Mutations in a minibinder against a Leptonema NUDIX hydrolase

The target was a NUDIX hydrolase from Leptonema, possibly a single domain of the full protein. Its site spanned strands, loops and short helical stretches, mixing hydrophobic and charged side chains.

Target sequence: MEPGWFQVTLKLFLWHEGRYLALRDSHSGFGDLPGGRIGRDESVNLPAALEREVVEELGGAVQVEFHPEPITLFSHYVLKDSAPAFAFVFEGRLKSGQLQLSDEHTDLFWMKASDDPSTLFVGTMLDGVQKYLATNPLSRINENR

Starting binder, 76 residues: MELDPEVKAELKRRFAELKAEYIEAQKSRNAAGSIAKRAELLKQLSALAFELGDFEELAEFAEETGLKESQFYFPN

Predicted starting complex, target first:
Amino acid sequence: MEPGWFQVTLKLFLWHEGRYLALRDSHSGFGDLPGGRIGRDESVNLPAALEREVVEELGGAVQVEFHPEPITLFSHYVLKDSAPAFAFVFEGRLKSGQLQLSDEHTDLFWMKASDDPSTLFVGTMLDGVQKYLATNPLSRINENR
Amino acid sequence: MELDPEVKAELKRRFAELKAEYIEAQKSRNAAGSIAKRAELLKQLSALAFELGDFEELAEFAEETGLKESQFYFPN
Repeated sequence: MEPGWFQVTLKLFLWHEGRYLALRDSHSGFGDLPGGRIGRDESVNLPAALEREVVEELGGAVQVEFHPEPITLFSHYVLKDSAPAFAFVFEGRLKSGQLQLSDEHTDLFWMKASDDPSTLFVGTMLDGVQKYLATNPLSRINENR
Repeated sequence: MELDPEVKAELKRRFAELKAEYIEAQKSRNAAGSIAKRAELLKQLSALAFELGDFEELAEFAEETGLKESQFYFPN
């Protein structure tokens, strides 16, 4: 068995006042989370890569605080490269600042943990959101109010 | 494993039909009915790509429609 090559993405559940941030993809209208694929030289410091994604997608004025290790992960597939990928799922809080969406997203929504994510998310992203929500994030978020 | 050419051709025709249905539904992309319809179509398109053993058509479809890789269903 040969070792495989995998791409890595980072996704963030960003909490504010008991709700997490969901974004609307500008092309499909489906739900998305802040984050994206990382470069080869970013593998040694995932928190720094996630911070870069936050600035790129939510603007440089936001201050976020997140756990430096992922809460969970899910698999997806990079179709163009016929390559498997892993999305590492981080959990954080919006501390301050106004969100400024990039051209990749047209809308944002503050979702309750109890909201049905299938009304917005599809595919392996939906699987990942459901897997994360099953970890009972409110118990962690509410403990640090 | 190679599929029977006639079976492969039929699966490609079904793929093209579902693609067209997706593109029609995408015209109202933010509507709840479009999201639900397109999610179901993506399930079927993903299953067909797995059955065909050829993800190139699915990748081309994704580029045409602006879909991200995580918006497809993982093939079984």

All structures and binding effects described here were computed, not measured. Each candidate was built on, and compared with, the current lead, which was initially the starting binder. Mutations always refer to the binder.

Candidate 1. As I read the prediction, A59L/F74S was neutral for binding. Leu59, in helix 3, kept alanine's contact with target Leu79 and also reached Lys80. In the binder's C-terminal loop, Ser74 gave up the ring's packing against target His76 and Tyr77 and only grazed Thr124. The lead stayed.

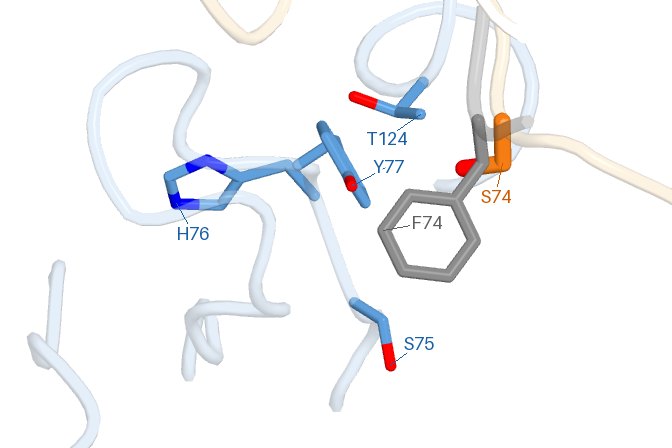
F74S near target His76, Tyr77 and Thr124, with the old side chain gray, the new one orange and target residues blue. The close-ups each come from a single predicted structure, whose polar contacts are dashed; a bond that most other predictions lack is treated as absent in the text.

Candidate 2. When A62W/E63Q was introduced into helix 3, predicted binding held steady. Trp62 lay against target Leu79 and Lys80, while binder Ala59 and Glu69 lost Leu79, perhaps an even trade. Position 63 made no lasting contact with either side chain.

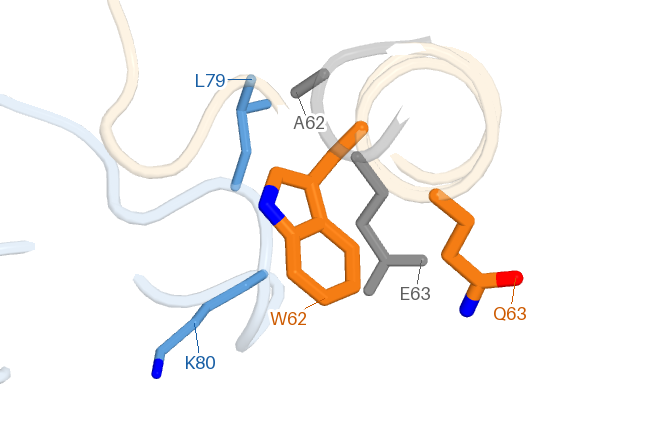
A62W/E63Q with target Leu79 and Lys80.

Candidate 3. Next to the current lead, A39S/K68R/E69I was predicted to bind about equally well. Ser39, in helix 2, still met target Val122. In the loop, Arg68 kept lysine's salt bridges to target Asp25 and Asp32 and added Glu104, so either cation seemed to suit this acidic patch. Ile69 held target Val78 but exchanged Tyr77 and Leu79 for His76.

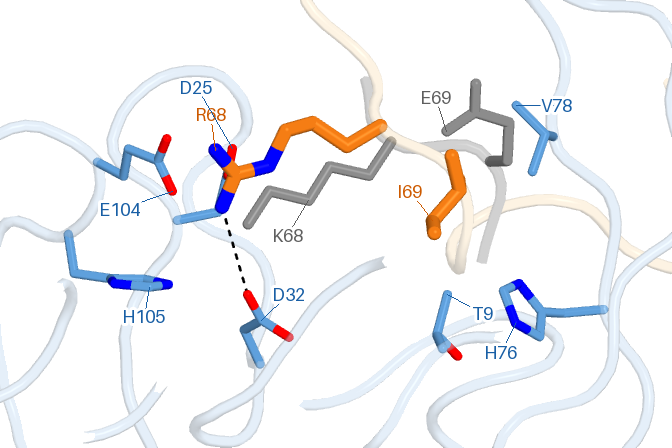
E69I and K68R near target Asp25, Asp32, His76, Val78 and Glu104.

Candidate 4. With N30Q/L58W/E63Y, the modelled binder held the target about as firmly. Gln30, in the loop before helix 2, still rested against target Arg24, and Tyr63 stayed out of the interface. Trp58 retained target Leu79, although binder Ala59 and Glu69 lost it.

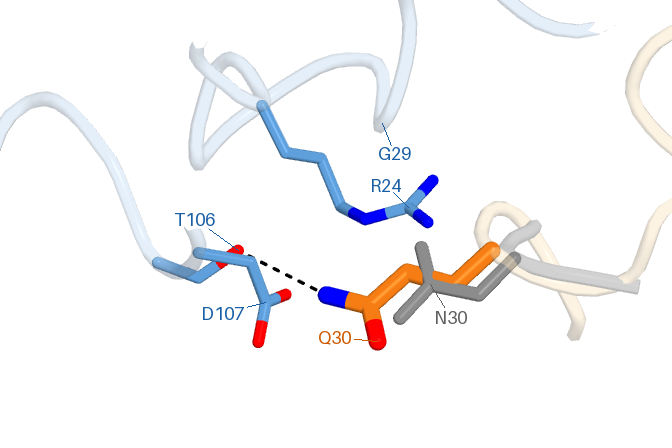
N30Q beside target Arg24.

Candidate 5. Following Y22L/Q26M, the complex showed impaired predicted binding and could not be modelled reliably. In helix 1, Tyr22 had only brushed target Phe30, and Gln26 target His27 and Ser28. Such light contacts did not explain the loss.

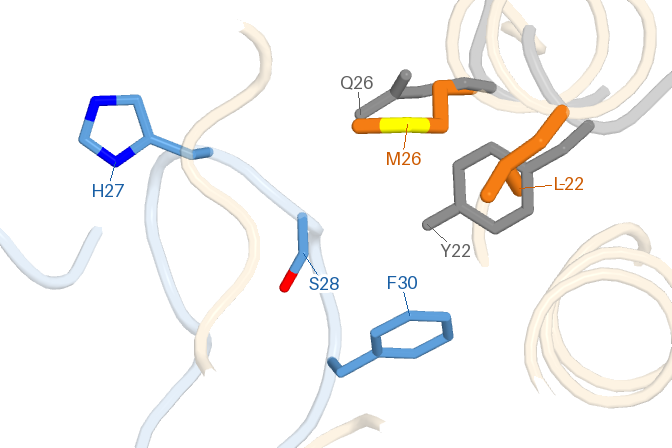
Q26M and Y22L near target His27, Ser28 and Phe30.

Candidate 6. The computed binding call for L58G/G66S was a large loss, with no dependable placement. Leu58 had touched target Leu79, and loop residue Gly66 had skimmed target Asp25, His27 and Ser28. Glycine may have destabilized helix 3, or serine may have hindered a turn that needed glycine's flexibility.

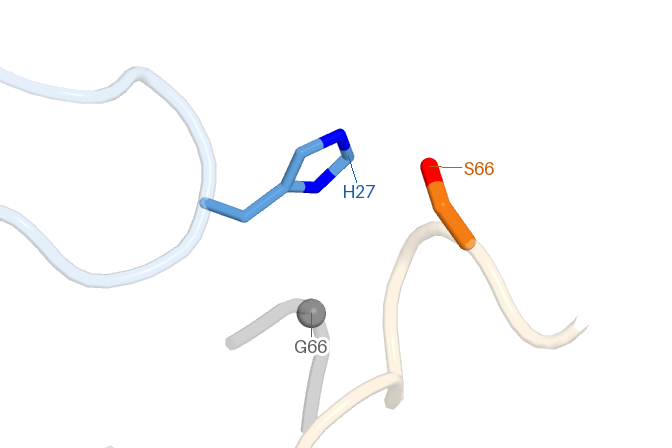
G66S near target His27, with the variant laid onto the earlier design's pose.

Candidate 7. I read I35V/R38K as a predicted loss for binding, and its placement was uncertain. Both original helix 2 residues had leaned on target Phe30, and Arg38 had hydrogen-bonded to the target's Ser28 backbone. The shorter replacements may have covered the ring less well.

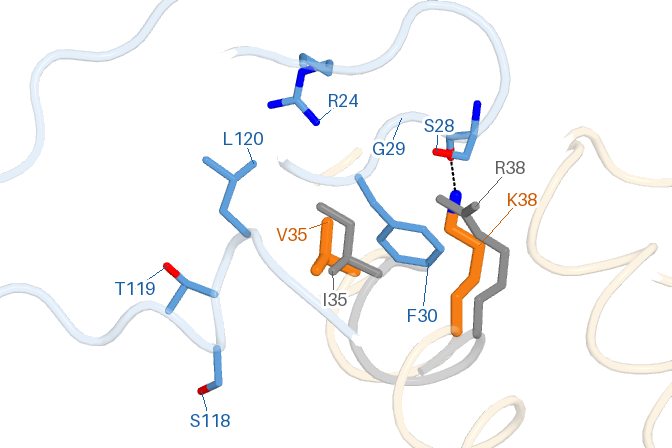
I35V/R38K near target Ser28, Phe30 and Leu120.

Candidate 8. When Q26T/A59I went into the current lead, predicted binding was essentially unchanged. Thr26 dropped glutamine's faint contacts with target His27 and Ser28. Ile59 spanned target Leu79 and Lys80, as leucine had, again without evident benefit.

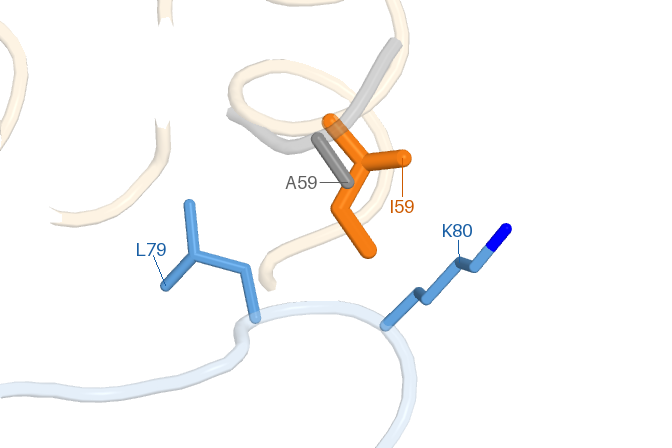
A59I beside target Leu79 and Lys80.

Candidate 9. Compared with the current lead, R38K/A39S was predicted to bind worse and gave no trustworthy arrangement. Ser39 had been tolerated against target Val122 in candidate 3, so suspicion fell on Lys38. Lysine keeps the charge but lacks the flat guanidinium group, which probably helped arginine engage both target Phe30 and the Ser28 backbone.

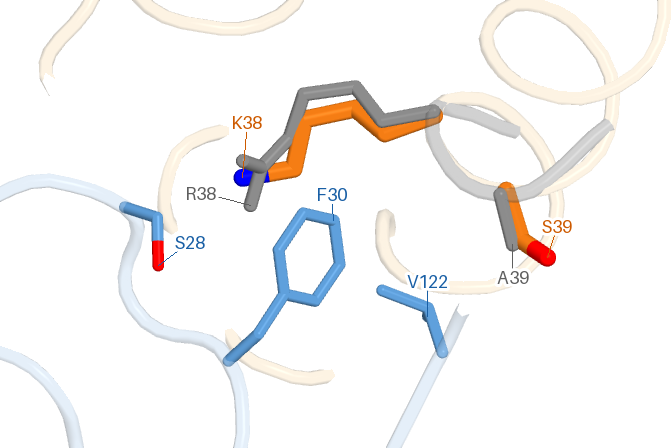
R38K/A39S near target Ser28, Phe30 and Val122.

Candidate 10. With E69M/F74T, the modelled hold on the target was about as firm. Both loop positions narrowed their contacts to target Tyr77, and binder Leu58 and Phe72 let go of target Leu79. These individual contacts appeared dispensable.

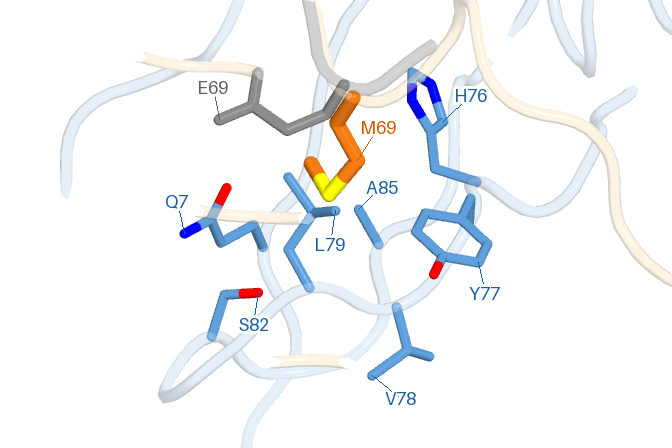
E69M near target Tyr77, Val78 and Leu79.

Candidate 11. Following R29E/F55R/S70A, predicted binding was about unchanged, although the binder sat differently. Glu29 lost arginine's hydrogen bond to the target's Ser26 backbone, while Arg55, in helix 3, reached target Ser82. Ala70 lost serine's backbone hydrogen bonds with target Thr124 and Met125. The new placement may have compensated, and the starting binder remained the lead.

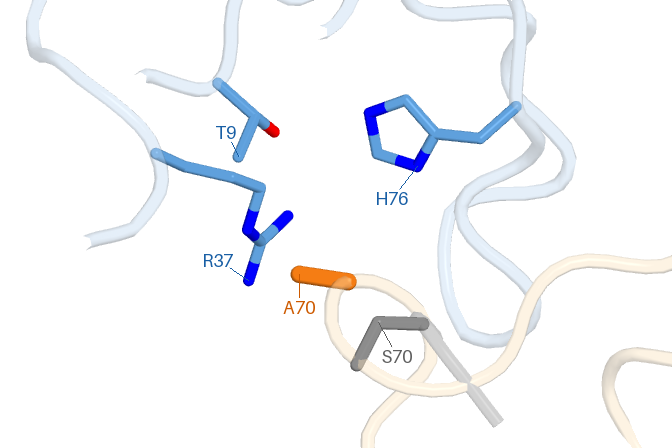
S70A near target Thr9, Arg37 and His76, with the old binder laid onto the new pose.

Candidate 12. The predicted call for R38I/E63Y/F74V was a large loss, with no reliable complex. Tyr63 and smaller residues at 74 had been tolerated before, which pointed toward Ile38. Its side chain could not replace arginine's hydrogen bond to the target's Ser28 backbone.

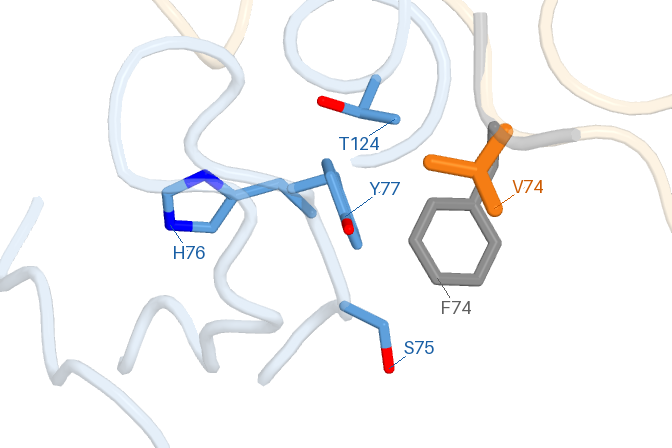
F74V near target His76, Tyr77 and Thr124.

Candidate 13. To my eye, A39E/E63T was a predicted loss, and the binder's position was unresolved. Position 63 had accepted other residues without engaging the target. Glu39 seemed the likelier cause, bringing bulk and charge to where alanine or serine had met hydrophobic target Val122.

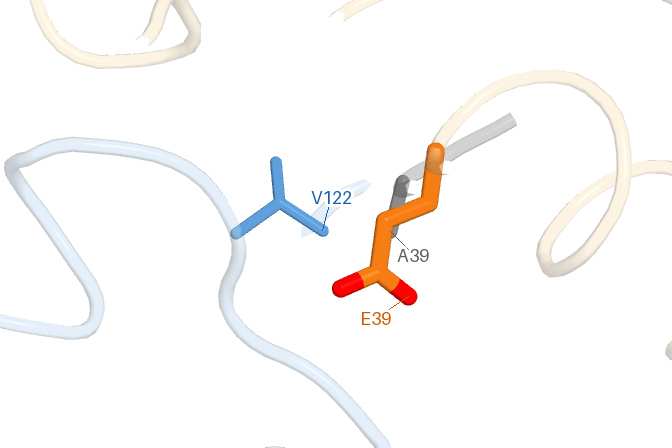
A39E beside target Val122.

Candidate 14. When A47T/Y73P was introduced, predicted binding improved greatly. Position 47, in helix 2, remained away from the target. Pro73 sat against target Gly123 as tyrosine had, and binder Pro75 gained target Tyr77 as Glu69 lost it. These modest changes hardly explained the gain. Proline may have stiffened the loop in a useful shape, but neither mutation was tested alone. This became the current lead.

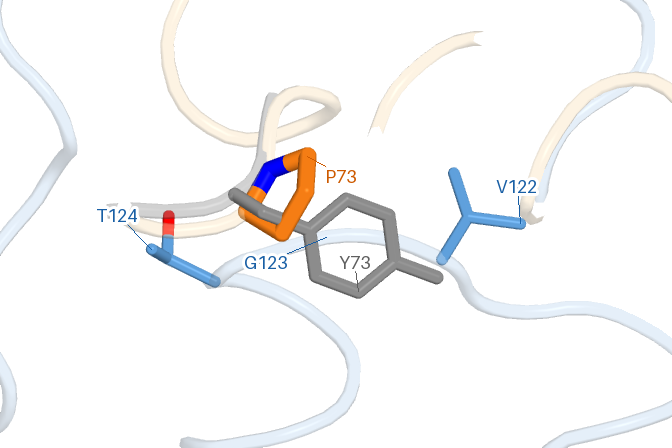
Y73P near target Val122, Gly123 and Thr124.

Candidate 15. Next to the new lead, F55H/F72I was predicted to bind better. His55 replaced phenylalanine's nonpolar contact with target Tyr77 by a hydrogen bond. Ile72 kept target Tyr77 and Leu79 but lost a backbone hydrogen bond with Thr124. Binder Glu69 gained a hydrogen bond to target Ser82. The new polar contacts may have helped, and both mutations were carried forward.

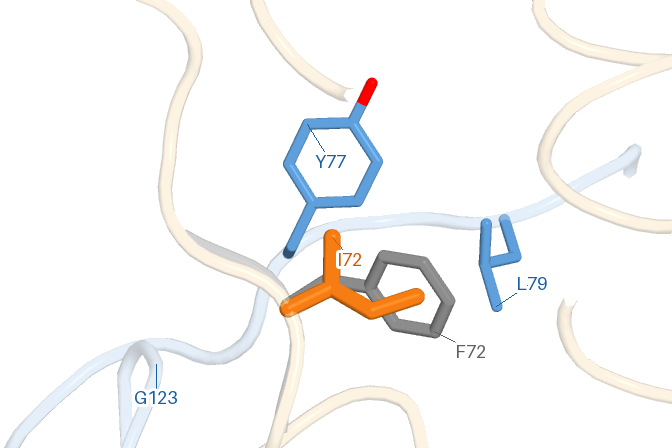
F72I near target Tyr77, Leu79 and Gly123.

Candidate 16. With N30W/R38Q/S70F, the binder was predicted to hold far less firmly and could not be placed with confidence. Asn30 had hydrogen-bonded through its backbone to target Arg24, Arg38 had engaged target Ser28 and Phe30, and Ser70 had nestled against target His76 and Met125. Added bulk or the missing arginine could each have been responsible.

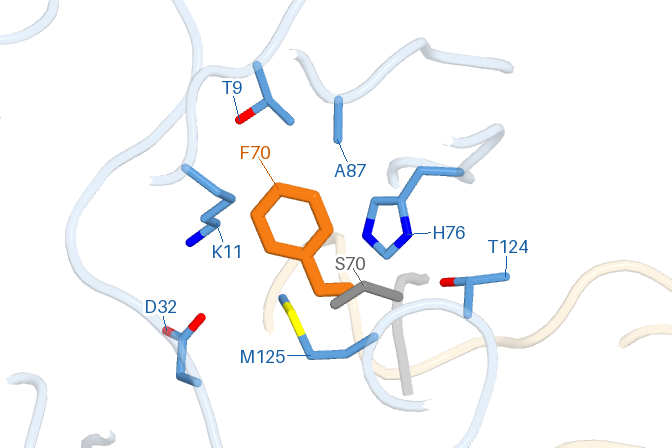
S70F near target His76, Thr124 and Met125.

Candidate 17. Following N30S/L42E, the modelled complex showed impaired binding. Ser30 only grazed target Arg24. Glu42, in helix 2, abandoned leucine's contact with target Phe30, plausibly because a carboxylate suits an aromatic face poorly. Binder Glu69 also lost a salt bridge to target Arg37.

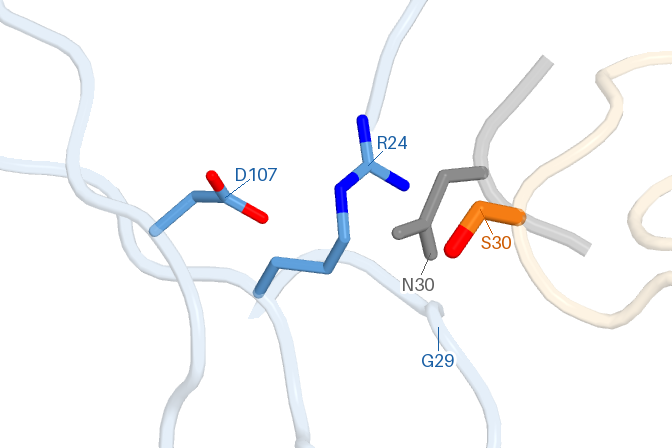
N30S beside target Arg24.

Candidate 18. The computed call for N30S/S70F was a large loss. Ser30 again had little contact with target Arg24. Phe70 lost serine's backbone hydrogen bonds with target Thr124 and Met125, and binder Lys68 lost its salt bridge to target Asp25. Since alanine had lost those hydrogen bonds without penalty, the ring's bulk was the likelier problem.

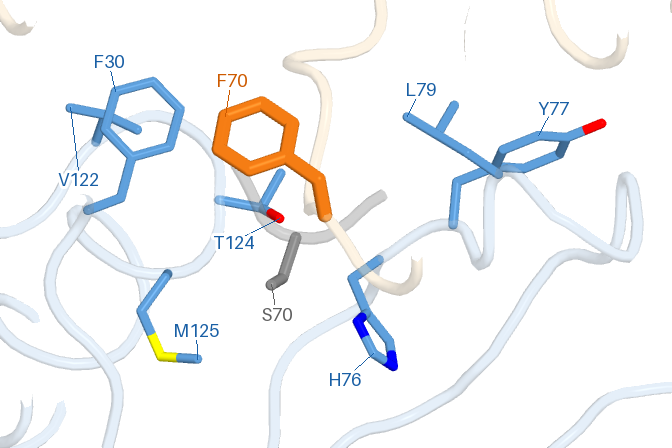
S70F near target Tyr77, Val122, Thr124 and Met125.

Candidate 19. I took K12R/R29K/S70D as a predicted gain for binding. Arg12, in helix 1, lay outside the interface. Lys29 kept the hydrogen bond to the target's Ser26 backbone but lost the one to His27. Asp70 preserved serine's packing and backbone hydrogen bonds, despite approaching the similarly charged target Asp32. The contacts did not explain the gain, and all three mutations were kept.

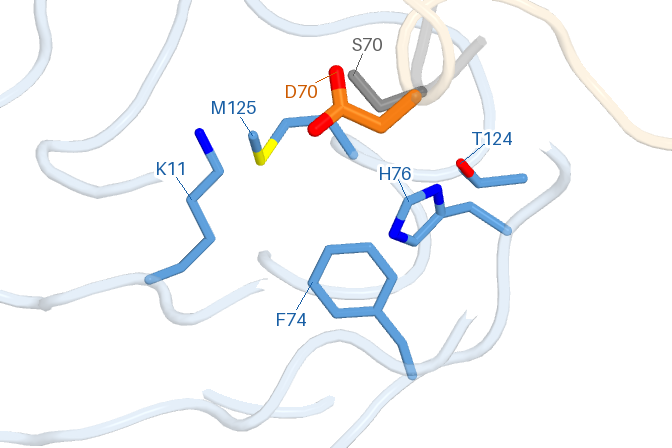
S70D near target Lys11, His76, Thr124 and Met125.

Candidate 19 was the best design overall, with a confidently modelled interface and far better predicted binding than the start. It carried K12R/R29K/A47T/F55H/S70D/F72I/Y73P.

Final binder: MELDPEVKAELRRRFAELKAEYIEAQKSKNAAGSIAKRAELLKQLSTLAFELGDHEELAEFAEETGLKEDQIPFPN

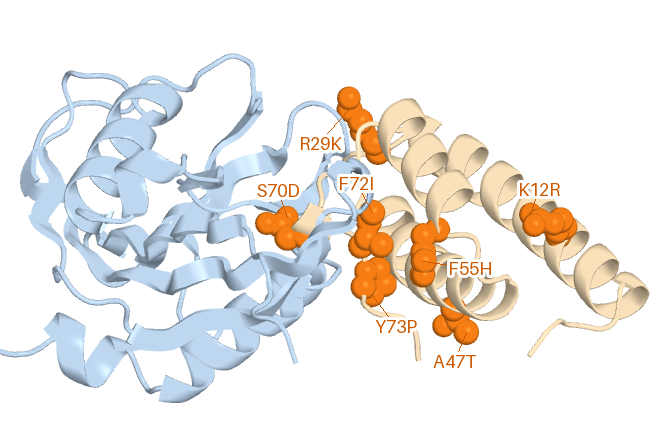
The whole final complex, with the target pale blue, the binder pale orange and side chains that differ from the start as orange spheres.

The predictions favored covering target Phe30 with binder Ile35, Leu42 and Leu67, alongside Arg38 and Gln71, which also hydrogen-bonded to target Ser28. Every candidate that replaced Arg38 fared worse, even with lysine, though always in company with other mutations. Binder position 39 suited a small residue against target Val122, and position 68 a cation facing target Asp25, Asp32 and Glu104.

In the binder's C-terminal loop, the models favored a compact Asp or Ser at 70, its backbone paired with target Thr124 and Met125. Pro73 against target Gly123 arrived with Thr47, and Ile72 against target Leu79 arrived with His55, so credit remained shared. Binder positions 69 and 74 were permissive, and extra bulk near target Leu79 brought no predicted gain. The predictions argued against phenylalanine at binder position 70, glutamate at 39 or 42, and the pairs L58G/G66S and Y22L/Q26M.